# Design review: a nanobody against a eukaryotic NTF2 domain-containing protein

Target sequence: MEEQIDLVGKAFADHYYHLFDNDRPALSSLYKPSSMLTFEGHKRQGVEDITAKLTSLPFDQCRHVINTIDSQPSFSGGIVVFISGSLQLPGEEHHLRFSQMFHLIPMLEGNFYVQNDIFRLNYG

Starting nanobody: EVQLVESGGGLVKPGGSLRLSCAASGFTFSTAFDAWFRQAPGKEREFVSAIESSGTTKYVDSVKGRFTISRDNAKNSLYLQMNSLRAEDTAVYYCAAVVGGRDRRGLTLYWGQGTLVTVSS

Folding the sequences together gives this model.
């Protein structure tokens, strides 16, 4: 079911960035108490700390553009998603390049949550 | 409650056409990644076609030019138009959706129960 993994990974990335770009506080619904975010080397754990970090970022009215996306299965039905893309900020002429990894874990109901989230800006 | 219900399967001769439908309740197809998969007897379930929330479509090579996926937002329905059918298209066809949105917690993959398509002389 490689195509199912790719479908879920792409749908997740589009959903995540839609929320980030348009309703950042709603991102809290994607995380659990065991979840960890590393944003530019700074670690946060748990729904409240992760959400506070994401909402505090100076990325208001940003737009994420996905350039590439790769998805792989992991243990027990998990999915690893790796994204390369650009981030457009209002008033900035040059796009920021980024890479991001998500590890999605299925729950009993068949929905997924983010266990691990690693974000890096790429400076040349 | 999310439900996907397929219809439109049946017996058709080679070269014929069928249109499969999938009616959704509990979510809106236009906000989801929707897909058709199929499973032939004795084989693994395989991808057939997808339509993303953006409207971008994808097809497995074996059906390109013969099958068309579409979505009717007013009727909240997903379709698969199947033309130039061949014996190897015989399978149970499944509607699938990856659902998420502002109202929902997380992302979920849902499956319908399937509809049988038989292509035979």
């Amino acid at each position: 079911m490689e195509e199912q993994i790719d479908l879920v990974g792409k749908a997740f990335a589009d959903h995540y960035y839609h929320l980030f770009d348009n309703d950042r506080p709603a991102l809290s619904s994607l995380y659990k108490p065991s979840s960890m975010l590393t944003f530019e080397g700074h670690k946060r754990q748990g729904v409240e700390d992760i959400t506070a970090k994401l909402t505090s970022l100076p990325f208001d009215q940003c737009r994420h553009v996905i350039n590439t996306i790769d998805s792989q299965p992991s243990f027990s039905g998990g999915i690893v998603v790796f994204i390369s893309g650009s981030l457009q900020l209002p008033g900035e002429e040059h796009h920021l390049r980024f890479s991001q990894m998500f590890h999605l874990i299925p729950m009993l109901e068949g929905n997924f949550y983010v266990q691990n989230d690693i974000f890096r800006l790429n400076y040349g | 409650e999310v439900q996907l219900v397929e219809s439109g399967g049946g017996l058709v001769k080679p070269g014929g056409s069928l249109r499969l439908s999938c009616a959704a309740s509990g979510f809106t197809f236009s906000t989801a990644f929707d897909a058709w998969f199929r499973q032939a007897p004795g084989k693994e379930r395989e991808f057939v076609s997808a339509i993303e929330s953006s409207g971008t479509t994808k097809y497995v090579d074996s059906v390109k030019g013969r099958f068309t996926i579409s979505r009717d937002n007013a009727k909240n329905s997903l379709y698969l138009q199947m033309n130039s059918l061949r014996a190897e298209d015989t399978a149970v066809y499944y509607c699938a959706a990856v659902v998420g949105g502002r109202d929902r917690r997380g992302l979920t993959l849902y499956w319908g129960q399937g509809t049988l398509v038989t292509v035979s002389s």

The site centres on the target's N-terminal helix, where Leu7, Val8, Ala11 and Phe12 form a nonpolar patch bordered by Glu3, Gln4, Lys10, Asp14 and His15. The nanobody covers it with CDR and framework residues, and CDR3 also reaches target Asp23 and the strand residues Asn111 and Phe112. Numbering runs sequentially along each chain and follows no antibody scheme.

Every structure and binding outcome here is computed, with no measurement behind it. Each variant is built from and compared with the reference, meaning the best design so far.

## 1. p.Leu109Asp

This CDR3 mutation is predicted to diminish binding sharply. Binder Leu109 rests against target Gln4, whereas the aspartate variant has no reliable bound pose. A short, charged side chain is probably costly to shield from water in the space leucine fills.

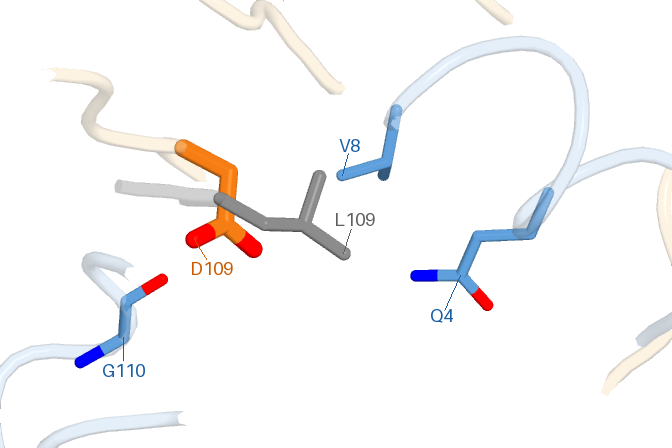
The p.Leu109Asp site, with the old side chain in gray, the new one in orange and target Gln4, Val8 and Gly110 in blue. Dashes in these pictures mark polar contacts in a single prediction; the text goes by what most predictions agree on, which may be fewer bonds.

## 2. p.Ser53Arg

Arginine at this CDR2 position leaves predicted binding about the same. Serine has no consistent partner, while arginine forms a salt bridge with target Asp14 and a hydrogen bond to target His15. Binder Phe37 also gains contact with target Glu3, but binder Glu52 loses its salt bridge to target Lys10. The gains and the loss may cancel, and the mutation is not kept.

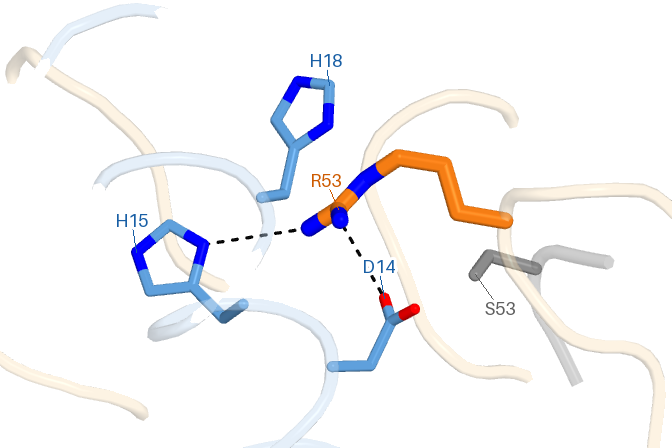
The p.Ser53Arg mutation beside target Asp14, His15 and His18.

## 3. p.Phe33Arg

With arginine here in CDR1, the nanobody is expected to be a much weaker binder. The Phe33 ring lies across target Leu7, Lys10, Ala11 and Asp14, and the variant cannot be placed with confidence. Arginine could in principle pair with that aspartate, but it seems a poor substitute for a broad nonpolar surface against the helix.

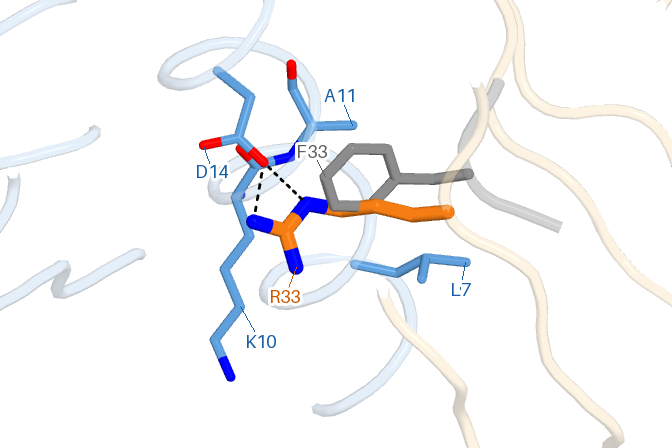
The p.Phe33Arg site with target Leu7, Lys10, Ala11 and Asp14.

## 4. p.Thr108Leu

Leucine at this CDR3 position is predicted to diminish binding greatly. Threonine sits against target Asn111, and no dependable complex emerges once it is replaced. Leucine may be too bulky for this polar edge, or the loop may rely on threonine's preference for an extended backbone.

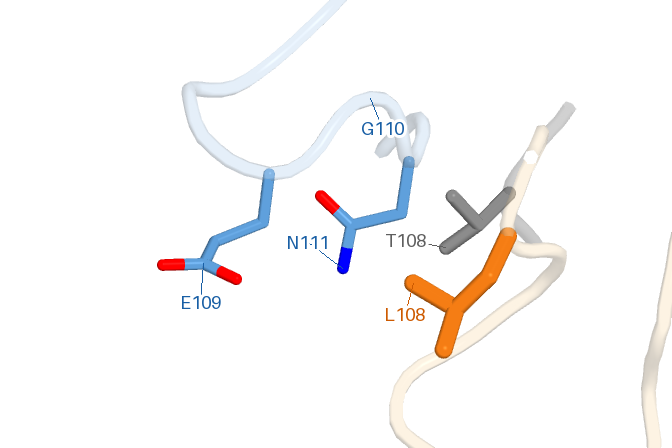
The p.Thr108Leu mutation near target Glu109, Gly110 and Asn111.

## 5. p.Val98Ile

This CDR3 mutation is predicted to boost binding, and the variant becomes the reference. Isoleucine touches the same target residues as valine, Leu7, Val8 and Ala11, while binder Ala50 gains contact with target Leu7. In this background, the extra methylene plausibly fills the nonpolar patch more snugly while preserving the branched shape.

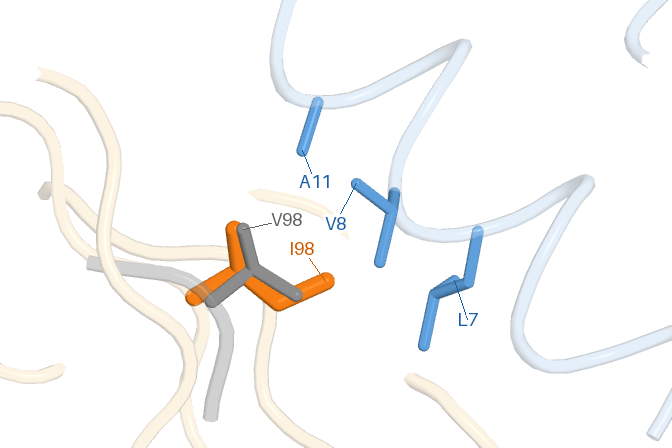
The p.Val98Ile site with target Leu7, Val8 and Ala11.

## 6. p.Glu52Thr

This CDR2 variant is expected to be a far weaker binder. Glu52 forms a salt bridge with target Lys10, although it also lies near the like charge of target Asp14. Threonine removes both interactions and leaves no trustworthy pose, suggesting that the attraction matters more than the repulsion.

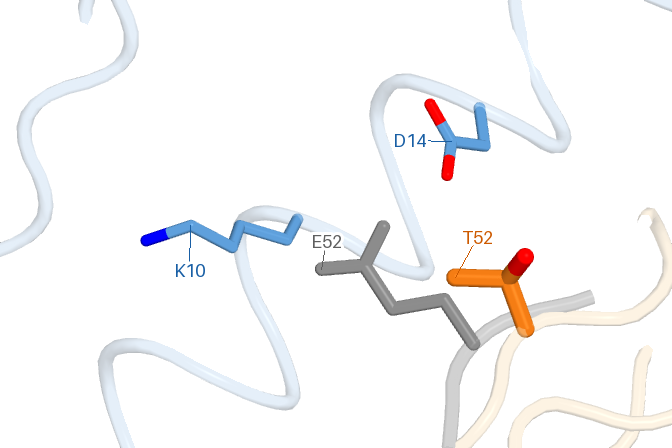
The p.Glu52Thr mutation beside target Lys10 and Asp14.

## 7. p.Leu107Asn

Asparagine here in CDR3 is predicted to diminish binding severely. Leu107 nestles against target Ala11, Phe12 and His15, and its backbone hydrogen-bonds to that of target Phe112. The variant has no convincing bound arrangement. Although similar in size, asparagine brings a polar amide that probably lacks partners in this largely hydrophobic spot.

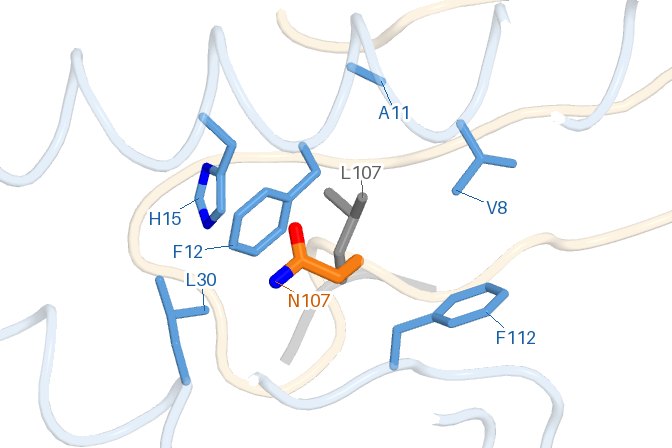
The p.Leu107Asn variant laid onto the earlier design's pose, with target Val8, Ala11, Phe12, His15, Leu30 and Phe112.

## 8. p.Phe33Lys

Lysine at this CDR1 position is expected to make a much weaker binder. The ring that covers target Leu7, Lys10, Ala11 and Asp14 is gone, and the pose becomes uncertain, as with arginine. Both results could reflect lost aromatic packing, repulsion from target Lys10, or the two together.

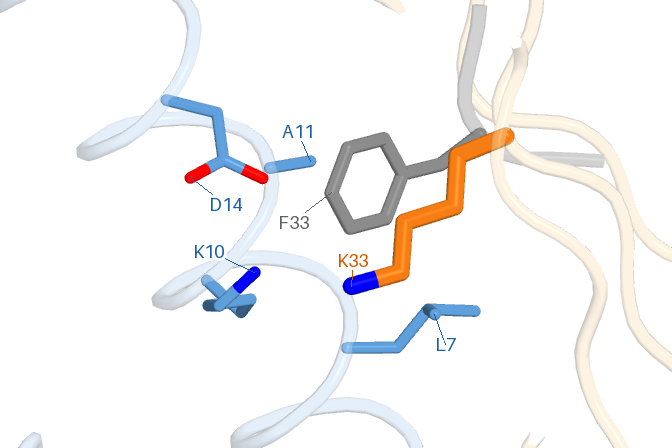
The p.Phe33Lys site with target Leu7, Lys10, Ala11 and Asp14.

## 9. p.Asp103Leu

This CDR3 mutation is predicted to diminish binding. Neither residue contacts the target consistently, but nearby, target Asn111 loses a backbone hydrogen bond with binder Arg105 and gains a hydrogen bond with binder Thr108. The effect may be indirect, through loop shape, though the contacts do not settle it.

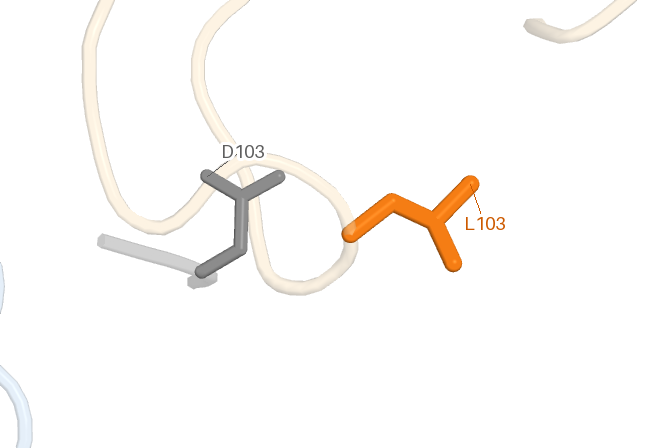
The p.Asp103Leu site, with the old binder laid onto the new pose and no target residue close enough to draw.

## 10. p.Arg105Ser

Predicted binding is essentially unchanged by this CDR3 mutation, so the reference stands. Arginine makes a backbone hydrogen bond to target Asn111, and serine also hydrogen-bonds to that residue. Meanwhile, target Leu7 trades contact with binder Phe33 for binder Phe47. The long, positive side chain appears dispensable.

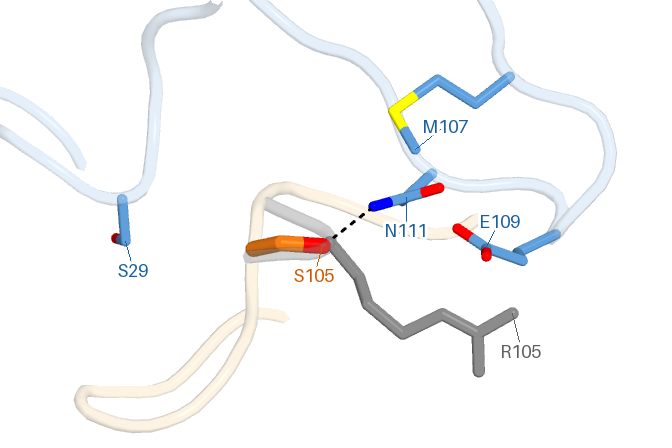
The p.Arg105Ser mutation with target Ser29, Met107, Glu109 and Asn111.

## 11. p.Phe29Ile/p.Ala50Val/p.Ser53Arg

Together, these mutations are predicted to boost binding, and all three enter the reference. Binder position 29, in CDR1, has no stable target contact before or after. In CDR2, Val50 meets target Leu7 as alanine does, with a larger nonpolar side chain. Arg53, replacing an unengaged serine, forms a salt bridge with target Asp14 and leans on target His18.

Binder Glu52 keeps its salt bridge to target Lys10, now also packs against it, and no longer sits close to target Asp14. This may explain the contrast with p.Ser53Arg alone, where that bridge is lost, but no single mutation can be credited.

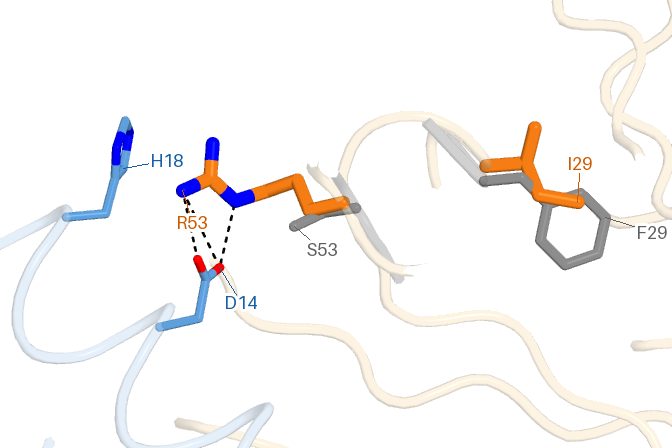
The p.Ser53Arg and p.Phe29Ile mutations, with target Asp14 and His18.

## 12. p.Gly101Phe

This CDR3 variant is expected to be a much stronger binder and becomes the reference. Glycine only grazes target His15, whereas Phe101 makes a backbone hydrogen bond to it. Binder Arg102 gains packing against target Leu19 and Asp23, and binder Phe47 against target Leu7. Binder Arg53 loses contact with target His18, and binder Arg105 its backbone bond to target Asn111.

Since the gains involve the backbone and other residues, the benefit may come from replacing a flexible glycine and settling the loop, more than from contacts of the ring itself.

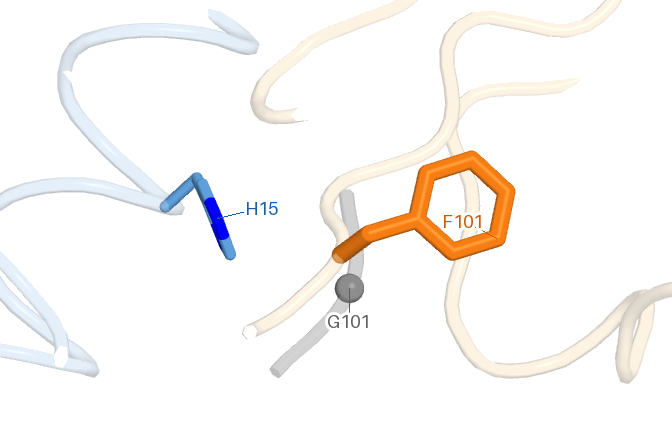
The p.Gly101Phe mutation beside target His15.

## 13. p.Asp103Glu

Lengthening this CDR3 side chain is predicted to diminish binding sharply. In the current reference, Asp103 makes a backbone hydrogen bond to target Ser29, while glutamate holds no lasting contact. Binder Arg102 also loses its packing against target Asp23, although binder Arg105 regains its bond to target Asn111. Charge is conserved, so this result and the leucine variant suggest that the loop depends on aspartate's particular geometry.

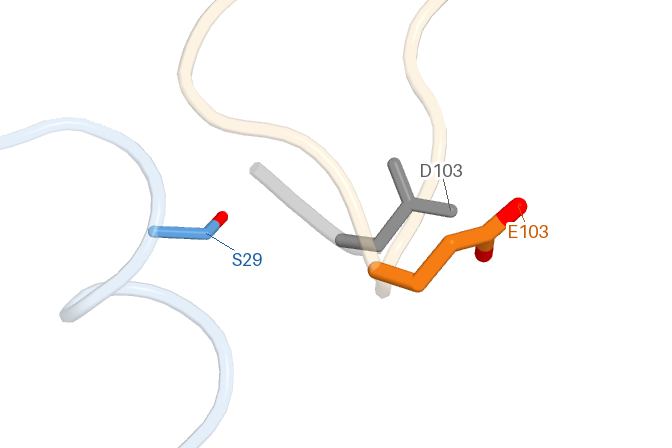
The p.Asp103Glu site with target Ser29.

## 14. p.Ile98Val

Restoring valine in CDR3 leaves predicted binding about level, and Ile98 stays. Valine keeps contact with target Leu7 and Ala11 but not Val8. Target Leu7 gains binder Phe33 as a partner and loses binder Phe47 and Val50, while binder Arg105 recovers its bond to target Asn111. Isoleucine's earlier advantage seems to depend on context, perhaps mattering less once other contacts support the interface.

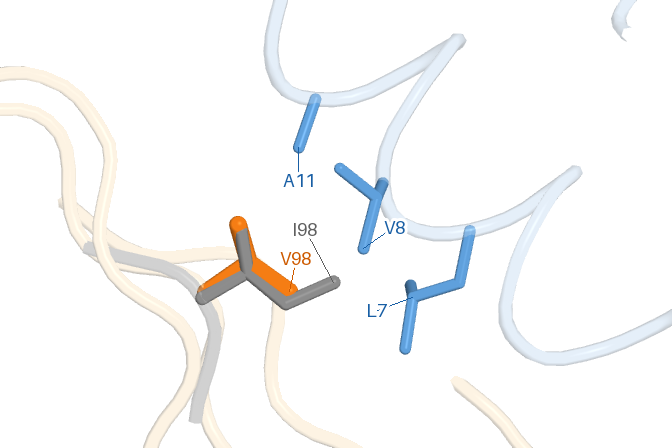
The p.Ile98Val mutation with target Leu7, Val8 and Ala11.

## 15. p.Phe101Arg/p.Arg102Pro/p.Asp103Gly

This triple CDR3 variant is expected to be a far weaker binder. The reference segment makes backbone hydrogen bonds to target His15 and Ser29, and its Arg102 lies against target Leu19 and forms a salt bridge with target Asp23. None of the replacements engages the target steadily.

Binder Thr108 and Leu109 also lose target Gly110, and binder Phe47 loses target Leu7. New contacts from binder Arg105 and Gly106, to target Met107 and Ser29 respectively, do not appear to compensate. The loop probably rearranges, but the three mutations' effects cannot be separated.

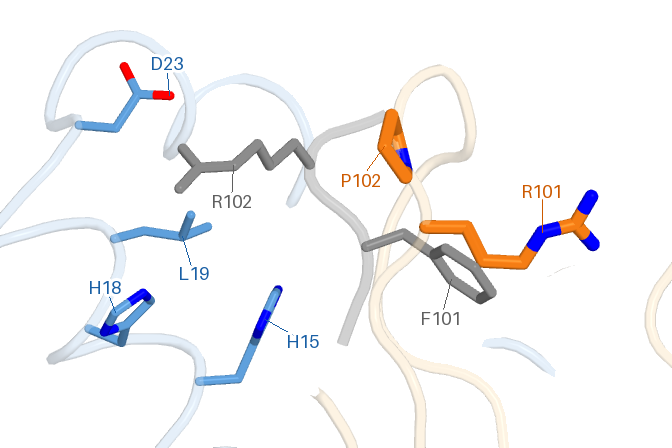
The p.Arg102Pro and p.Phe101Arg mutations, with target His15, His18, Leu19 and Asp23.

## 16. p.Arg104Thr

This CDR3 variant is expected to bind about as well as the reference and is not carried forward. Threonine preserves the backbone hydrogen bond to target Asn111 and removes a positive charge near target Lys32, while binder Trp111 gains contact with target Gln4. That repulsion seems to cost little, possibly because water screens it.

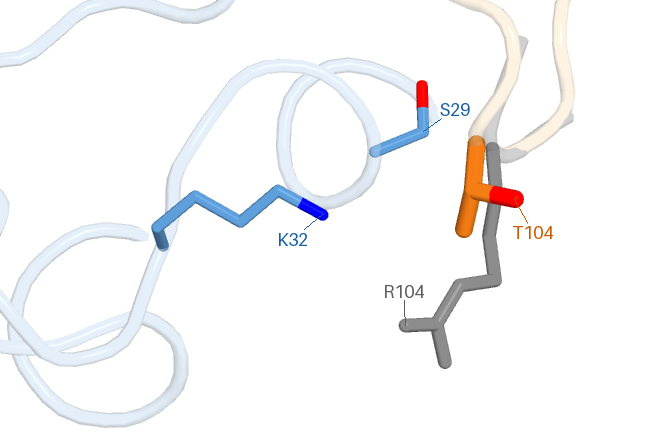
The p.Arg104Thr site with target Ser29 and Lys32.

## The best design and what the target favors

Variant 12 is the best overall. It carries p.Phe29Ile/p.Ala50Val/p.Ser53Arg/p.Val98Ile/p.Gly101Phe, has a confidently modelled interface and is expected to be a much stronger binder than the starting nanobody.

Final sequence: EVQLVESGGGLVKPGGSLRLSCAASGFTISTAFDAWFRQAPGKEREFVSVIERSGTTKYVDSVKGRFTISRDNAKNSLYLQMNSLRAEDTAVYYCAAIVGFRDRRGLTLYWGQGTLVTVSS

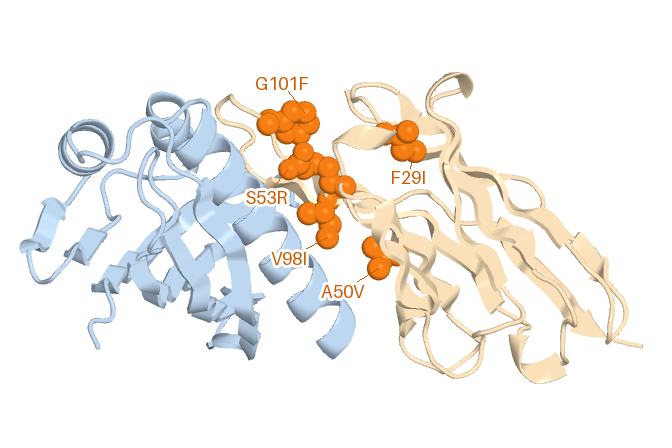
The whole final complex, with the target in pale blue, the binder in pale orange and side chains that differ from the start as orange spheres.

The predictions favor nonpolar cover for the target's first helix: phenylalanine at binder position 33, leucines at 107 and 109, and isoleucine or valine at 98, supported by Phe37, Phe47 and Val50. Beside that patch they favor complementary charges, with binder Glu52 facing target Lys10 and, as part of a combined change, binder Arg53 facing target Asp14.

In CDR3, the preferred segment is Phe101, Arg102 and Asp103, which reaches target His15, Leu19, Asp23 and Ser29. Threonine is preferred to leucine at binder position 108, beside target Gly110 and Asn111, while binder positions 104 and 105 each tolerate a small polar residue. The predictions argue against putting charged or polar side chains at binder positions 33, 107 and 109, removing the charge at 52, or replacing Asp103, even with glutamate.